Editing a minibinder against a Stenotrophomonas Xre family regulator

The binder covered a mostly helical surface near the C-terminal end of its target, a DNA-binding Xre family transcriptional regulator from Stenotrophomonas. Nonpolar side chains lined the middle of this surface, with an arginine-rich stretch on one side and glutamates on the other. The 93-residue minibinder met it mainly through helices 3 and 5.

Target sequence: MSHHLRMTFLAKNLRFLARNAHIKQAALGERLGVQQSTVQRIMSGATEYPRLDSLLAITSFFNCSLDDLIYRDMELDGPGSSQVMGFADDTMAQAVELLHMLAELRPDDARFRRVSWRAIQVTAKAITKAEGSQKDAVRMILEELVKE

Starting binder: MLEELKEILREIKESDSLEEKKKLIRKFLKKFRILVDEYEDDEDIPNIAALAILHGEAIVSKKAEKLTPEQMNALITKFLVYAEAALEEIEAQ

In silico complex, binder last:
């Protein structure tokens, strides 16, 4: 299968980028300078091969490469060479550890089967805002609730 | 339902009483579970919502009675982050 004939991750990545930037779908066309109907068709997957000017509007606005936009699963593998956000490495590791712990404690719960990049980011924000010094006690309560 | 849930979150943040916050969190969780079920196939919403629910359940649980006020405030802060993020993801659909 030739990657020149498919934009495998375009729709998924545009949804991810908009969510990560907290831009409503209804506002995205105006922010990009692209017709709203065009944005909706790209995000739904109805337009597999959008015009180059639309693709460049997306890559320019989100500061990402066209190759990453089309061929990288940004949600799963990270946003590529473009930096989307920054938390300390320790905080990001804590966020991943918590989500993996929940997945291990509840293996039949589909909500934790796949660890999403967005959930990692939100968890890192939660850890930062709660001033992390309380993590062991809070973790223990959550573990007890999940087992029960 | 989305606007109703956002209003409950605002009320939780504005409340000065832990017992009032717990009442509001119970109300939030009841309605929130209904809304979140509509997005079970979304890639992010179920994951974030489950975290909000776990933190909300922890806050209103009897097991939380052994927490210090600082630990309880940390739980509430985390709950608000997850709940707000989940509603933002739903609104962006």
């Amino acid at each position: 299968m030739s990657h020149h004939l498919r934009m495998t991750f375009l729709a998924k990545n545009l949804r991810f980028l908009a969510r990560n930037a907290h831009i409503k779908q209804a506002a995205l066309g105006e922010r990009l300078g692209v017709q709203q109907s065009t944005v909706q068709r790209i995000m739904s997957g109805a337009t597999e091969y959008p015009r180059l000017d639309s693709l460049l509007a997306i890559t320019s606005f989100f500061n990402c490469s066209l190759d990453d936009l089309i061929y990288r699963d940004m949600e799963l593998d990270g946003p590529g060479s473009s930096q989307v956000m920054g938390f300390a490495d320790d905080t990001m590791a804590q966020a991943v550890e918590l989500l993996h712990m929940l997945a291990e404690l509840r293996p039949d719960d589909a909500r934790f089967r796949r660890v999403s990049w967005r959930a990692i980011q939100v968890t890192a924000k939660a850890i930062t805002k709660a001033e992390g010094s309380q993590k062991d006690a809070v973790r223990m309560i959550l573990e007890e609730l999940v087992k029960e | 339902m989305l606007e109703e849930l956002k209003e409950i979150l605002r009320e939780i943040k504005e409340s000065d009483s832990l017992e009032e916050k717990k009442k509001l969190i119970r109300k939030f969780l009841k309605k929130f579970r209904i809304l979140v079920d509509e997005y079970e196939d979304d890639e992010d919403i179920p994951n974030i919502a489950a975290l909000a629910i776990l933190h909300g359940e922890a806050i209103v649980s009897k097991k939380a009675e052994k927490l210090t006020p600082e630990q309880m405030n940390a739980l509430i802060t985390k709950f608000l982050v997850y709940a707000e993020a989940a509603l933002e993801e739903i609104e962006a659909q």

Every structure and binding outcome here was computed from modeled complexes, and none was measured. Each candidate was made by editing the working design, the best binder up to that point, and was compared with it.

1. Leucine in place of Glu43 and glycine in place of Ala50, both in helix 3, left predicted affinity about the same. Leu43 removed a negative charge near target Glu75 and lay against that residue and Phe16, but gave up a backbone hydrogen bond to target Arg114. Gly50 only grazed target Arg111 and Phe112, where alanine had rested. Gains and losses may have canceled, and the starting binder stayed.

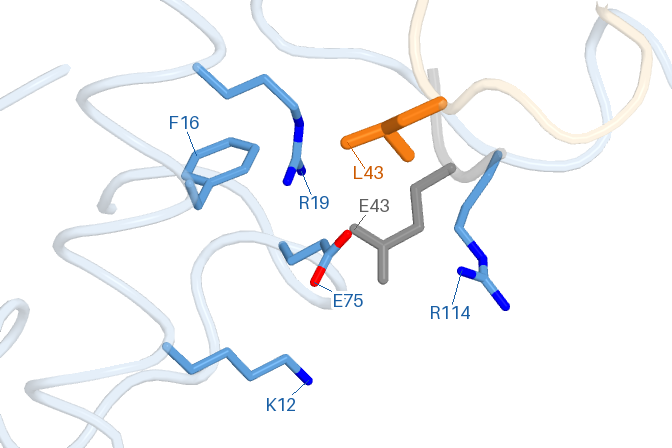
Leucine in place of Glu43, with the old side chain gray, the new one orange, and target residues including Phe16, Glu75 and Arg114 blue. The close-ups each come from a single predicted structure, whose polar contacts are dashed; the text follows the consensus of the predictions, so the two can differ.

2. With lysine in place of Ala50 and isoleucine in place of Val81, the binder was predicted to bind far more weakly. No reliable complex emerged, so the new contacts were unknown. Lysine might have crowded or repelled target Arg111, while isoleucine added bulk where helix 5 met target Lys125, Ala126 and Lys129. Neither edit was kept.

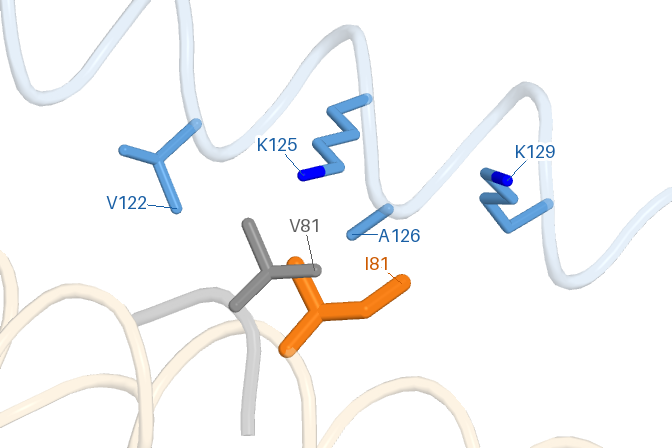
Isoleucine in place of Val81, with target Val122, Lys125, Ala126 and Lys129.

3. Tyrosine in place of Leu51 and proline in place of Glu88 were predicted to impair binding severely. Again the binder could not be placed with confidence. Leu51 had sat against target Leu99, a nonpolar setting that may not accommodate a larger, hydroxyl-bearing ring. Glu88 had hardly reached the target, but proline could have disrupted helix 5. The pair was discarded.

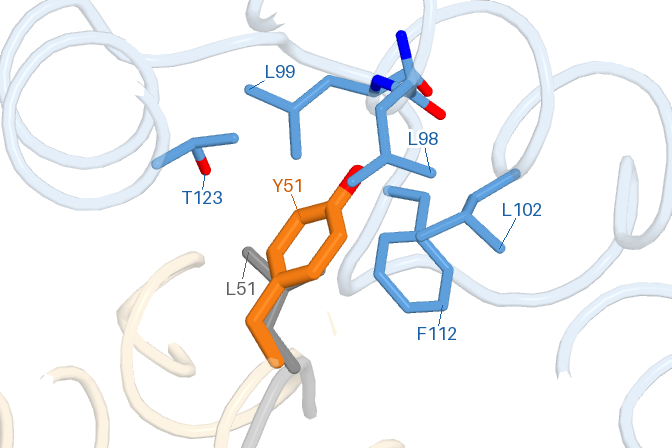
Tyrosine in place of Leu51, overlaid on the earlier pose, with target Leu99, Leu102 and Phe112.

4. Predicted affinity was lower with tyrosine in place of Ala58 and glutamine in place of Glu89. Tyr58 reached target Ile141 and Leu145 and hydrogen-bonded to Glu144. However, neutral Gln89 lost the salt bridge to target Arg118, and binder Lys63 lost its own to target Glu148. These losses may have outweighed the added contacts, and both edits were dropped.

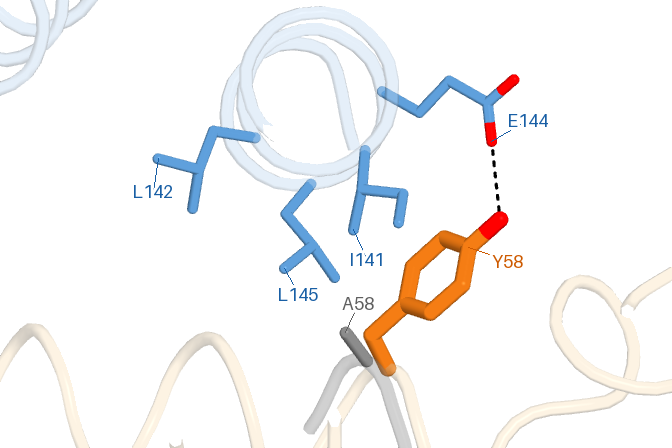
Tyrosine in place of Ala58, with target Ile141, Glu144 and Leu145.

5. Phenylalanine in place of Leu54, with proline in place of Glu91, was predicted to impair binding. The ring kept contact with target Leu102 and Val146 but exchanged Phe112 for Arg106, perhaps a poorer nonpolar fit. Position 91 had no lasting target contact in either form, though proline could have disturbed the end of helix 5. The working design was unchanged.

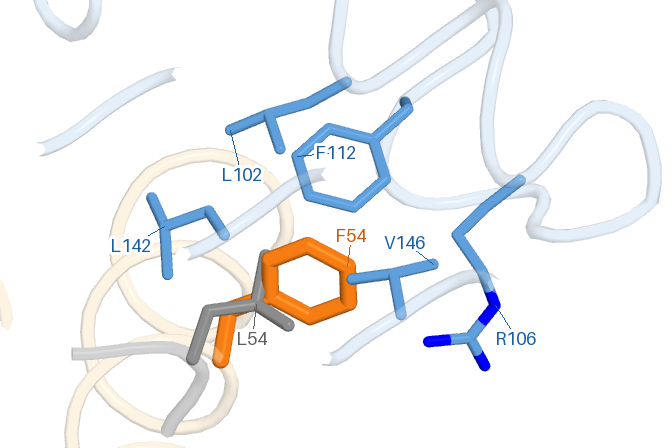
Phenylalanine in place of Leu54, with target Leu102, Arg106, Phe112 and Val146.

6. A candidate with leucine in place of Ala58 and tyrosine in place of Glu88 had much lower predicted affinity. Its placement was too uncertain for contacts to explain the result. The original residues had only brushed the target, Ala58 near Ile141, Leu142 and Leu145, and Glu88 near His22 and Arg118. Extra bulk at either site may have been hard to fit, and neither edit was retained.

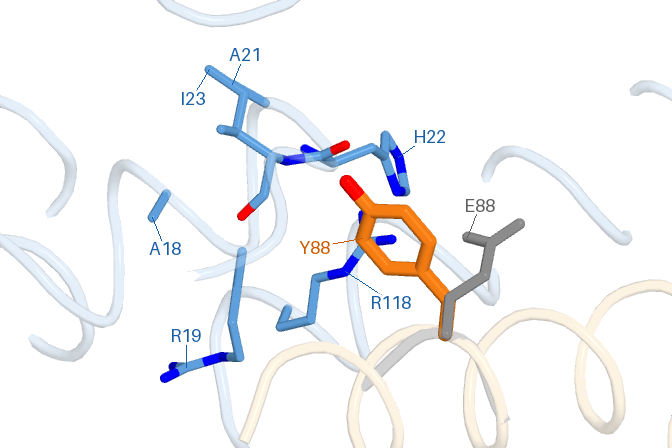
Tyrosine in place of Glu88, overlaid on the earlier pose, with target Arg19, His22 and Arg118.

7. Tyrosine in place of Pro46 and alanine in place of Lys78 were predicted to improve binding. Tyr46 lay against target Arg111, as proline had, but offered a broad ring suited to arginine's flat charged group. Ala78 met target Gln134 instead of Ala126 and Ala130, and its small size may have let helix 5 settle differently. Binder Asn47 also gained contact with target Val115, and binder Leu51 with target Phe112. Credit could not be divided between the edits, and both entered the working design.

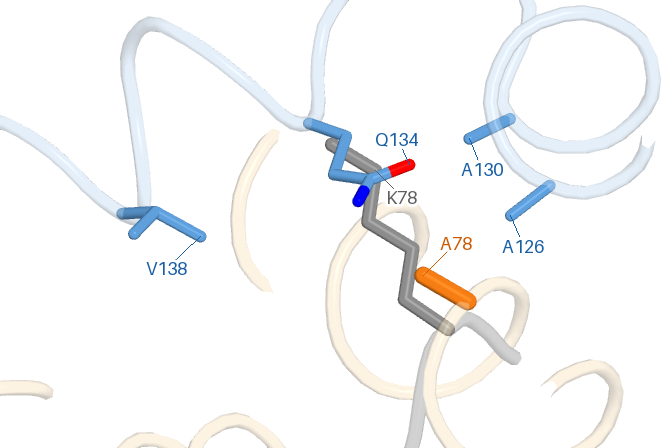
Alanine in place of Lys78, with target Ala126, Ala130 and Gln134.

8. With glycine in place of Ala50 and glutamate in place of Ile53, the binder was predicted to bind more tightly. Ile53 had scarcely reached target Arg111, whereas Glu53 formed a salt bridge with it. Gly50 again loosened contact with target Arg111 and Phe112. The charge pair was a plausible source of the gain, although glycine may have helped by making room. Both edits were carried forward.

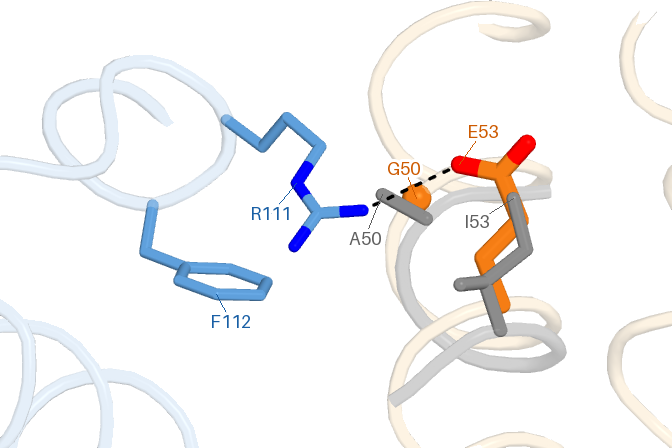
Glycine in place of Ala50 and glutamate in place of Ile53, with target Arg111 and Phe112.

9. Histidine in place of Leu51 and glutamate in place of Lys66 lowered predicted affinity. His51 kept leucine's neighbors, target Leu99 and Phe112, but brought a polar ring into their nonpolar patch. In helix 4, reversing the charge at position 66 removed a salt bridge to target Glu144. Binder His55 and Tyr82 also lost hydrogen bonds to target Gln134. The candidate was set aside.

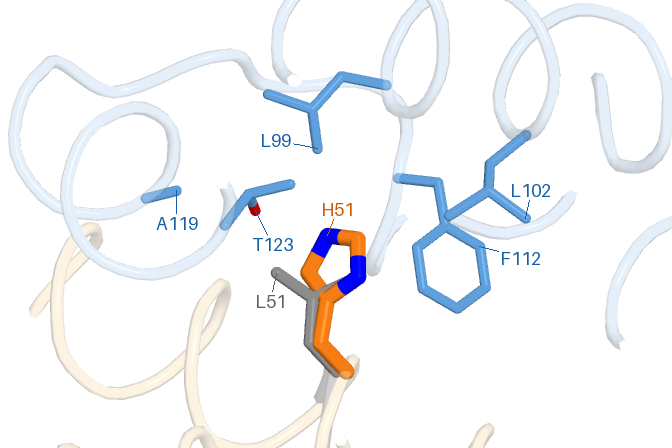
Histidine in place of Leu51, with target Leu99, Leu102 and Phe112.

10. The binder was predicted to bind more weakly with glutamine in place of Lys63 and lysine in place of Leu67. Lys63 had rested against target Glu144 and Leu145, while Gln63 merely skimmed Glu148. Loop residue 67 traded nonpolar contacts with target Ala137, Met140 and Ile141 for a salt bridge to Glu144. The binder shifted, and its His55 lost hold of target Gln134 and Val138. The new charge pair apparently did not compensate, so the edits were dropped.

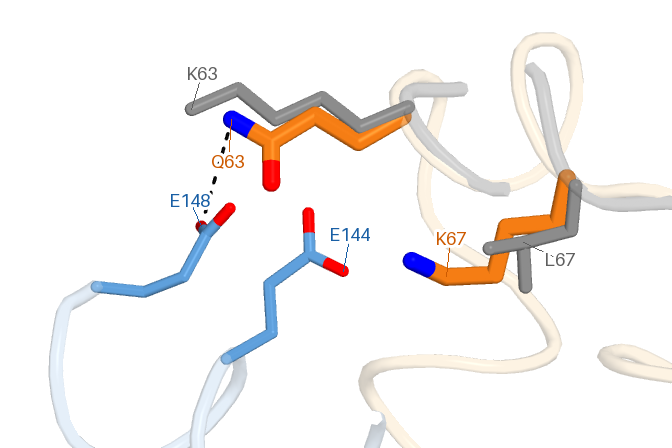
Glutamine in place of Lys63 and lysine in place of Leu67, with the old binder overlaid on the new pose beside target Glu144 and Glu148.

11. Valine in place of Lys63 and lysine in place of Gln71 made little difference to predicted affinity. Val63 preserved contact with target Glu144 and Leu145 and added Ile141, suggesting that a nonpolar side chain could serve there. Lys71 stayed against target Ala137 and also reached Met140. The extra contacts brought no clear benefit, and the working design stood.

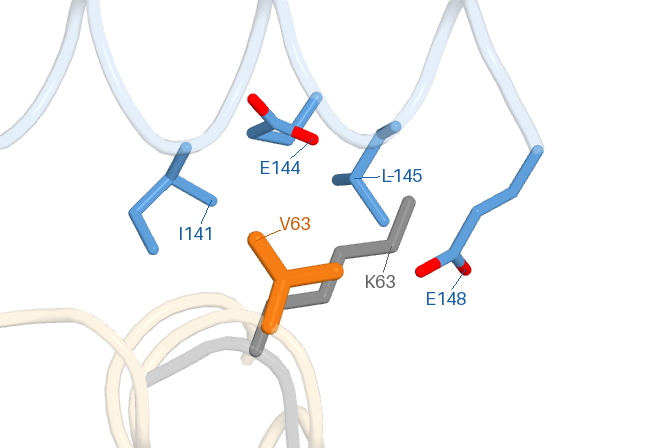
Valine in place of Lys63, with target Ile141, Glu144 and Leu145.

12. Glutamate in place of Tyr46 and histidine in place of Leu75 were predicted to impair binding. Despite its opposite charge, Glu46 made only slight contact with target Arg111, where the ring had lain. His75 did not maintain leucine's contacts with target Ala137 and Val138, and binder His55 again lost its hydrogen bond to target Gln134. Lost packing at either site could have been responsible, and neither edit was kept.

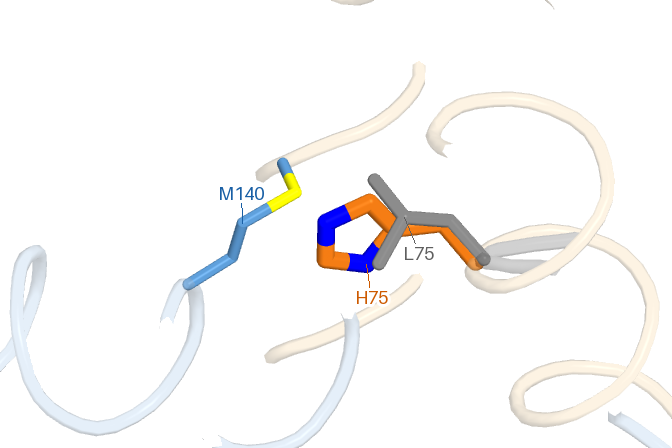
Histidine in place of Leu75, with the old binder overlaid on the new pose beside target Met140.

13. Predicted affinity fell with glycine in place of Asp44 and methionine in place of Leu54. Glycine gave up a hydrogen bond to target Ser116 and contact with Arg118, and may have loosened helix 3. Met54 retained target Leu102, Phe112 and Leu142 and added Arg106. The contacts pointed more toward the missing aspartate, though neither edit was tested alone. Both were discarded.

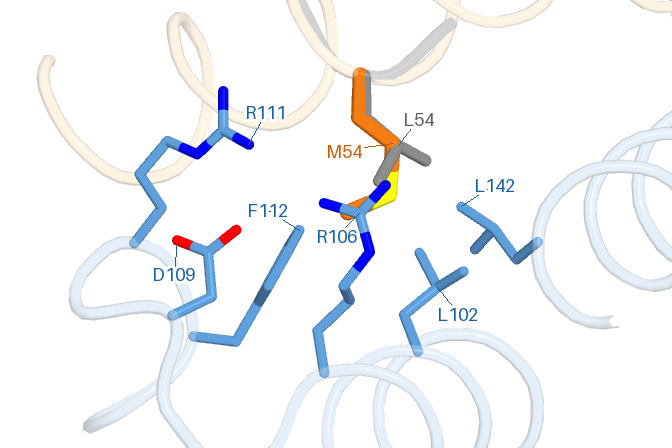
Methionine in place of Leu54, with the old binder overlaid on the new pose beside target Leu102, Arg106, Phe112 and Leu142.

14. Arginine in place of Lys63 and phenylalanine in place of Lys66 left predicted binding essentially unchanged. Arg63 formed salt bridges with target Glu144 and Glu148, while Phe66 surrendered the bridge to Glu144 and only brushed Met140. Arginine may simply have taken over the pairing with this acidic patch. The working design stayed as it was.

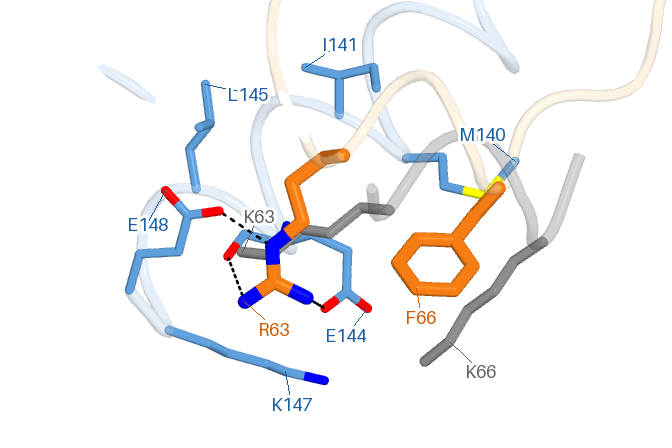
Arginine in place of Lys63 and phenylalanine in place of Lys66, with target Met140, Glu144 and Glu148.

15. With arginine in place of Glu43 and leucine in place of Val60, predicted affinity was higher. Glu43 had by then only glancing contact with target Arg114 and Ser116. The longer Arg43 lay against both, reached target Tyr49 and hydrogen-bonded to the backbone of Arg114. Position 60 had no persistent target contact before or after, so the contacts suggested arginine as the contributor, although an indirect effect of leucine remained possible. Both edits were kept.

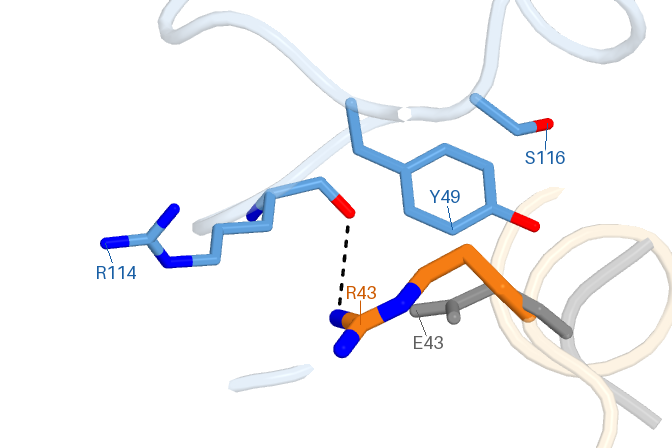
Arginine in place of Glu43, with target Tyr49, Arg114 and Ser116.

Candidate 15 was the best design overall, carrying Arg43, Tyr46, Gly50, Glu53, Leu60 and Ala78. Its interface was modeled with confidence, and it was predicted to bind far more tightly than the starting binder.

Final binder: MLEELKEILREIKESDSLEEKKKLIRKFLKKFRILVDEYEDDRDIYNIAGLAELHGEAILSKKAEKLTPEQMNALITAFLVYAEAALEEIEAQ

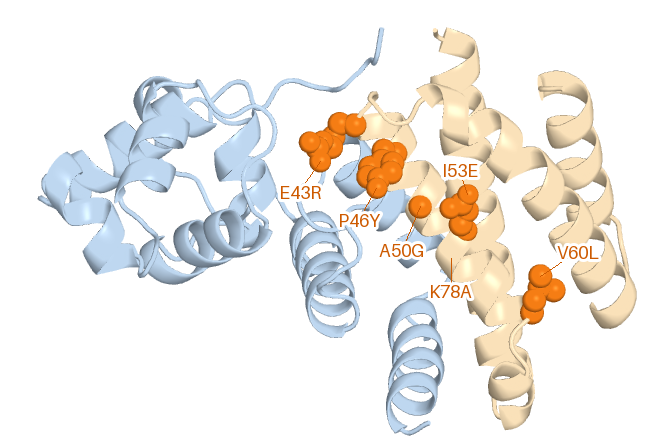
The final complex, with the target pale blue, the binder pale orange, and side chains that differ from the start as orange spheres.

Along the target's arginine-rich stretch, the predictions favored a binder with an aromatic ring at 46 and a carboxylate at 53, both meeting target Arg111, and a very small residue at 50. They also favored a long arginine at 43, hydrogen-bonding Asp44 and Asn47, and Glu89 paired with target Arg118.

In the nonpolar middle, the favored binder kept Leu51 and Leu54 against target Leu99, Leu102, Phe112 and Leu142, with Leu67 and Leu75 around target Ala137. Its Ile48, Val81 and Tyr82 covered the target helix from Ala119 to Lys129. Its His55 and Tyr82 hydrogen-bonded to target Gln134, beside a small alanine at 78. At the acidic end, the predictions supported a positive binder residue at 63 or 66 facing target Glu144.

The predictions argued against polar replacements for the binder's interface leucines, extra bulk at 58, lysine at 50, glycine at 44 and proline in helix 5. Because edits always came in pairs, each of these preferences remained an inference.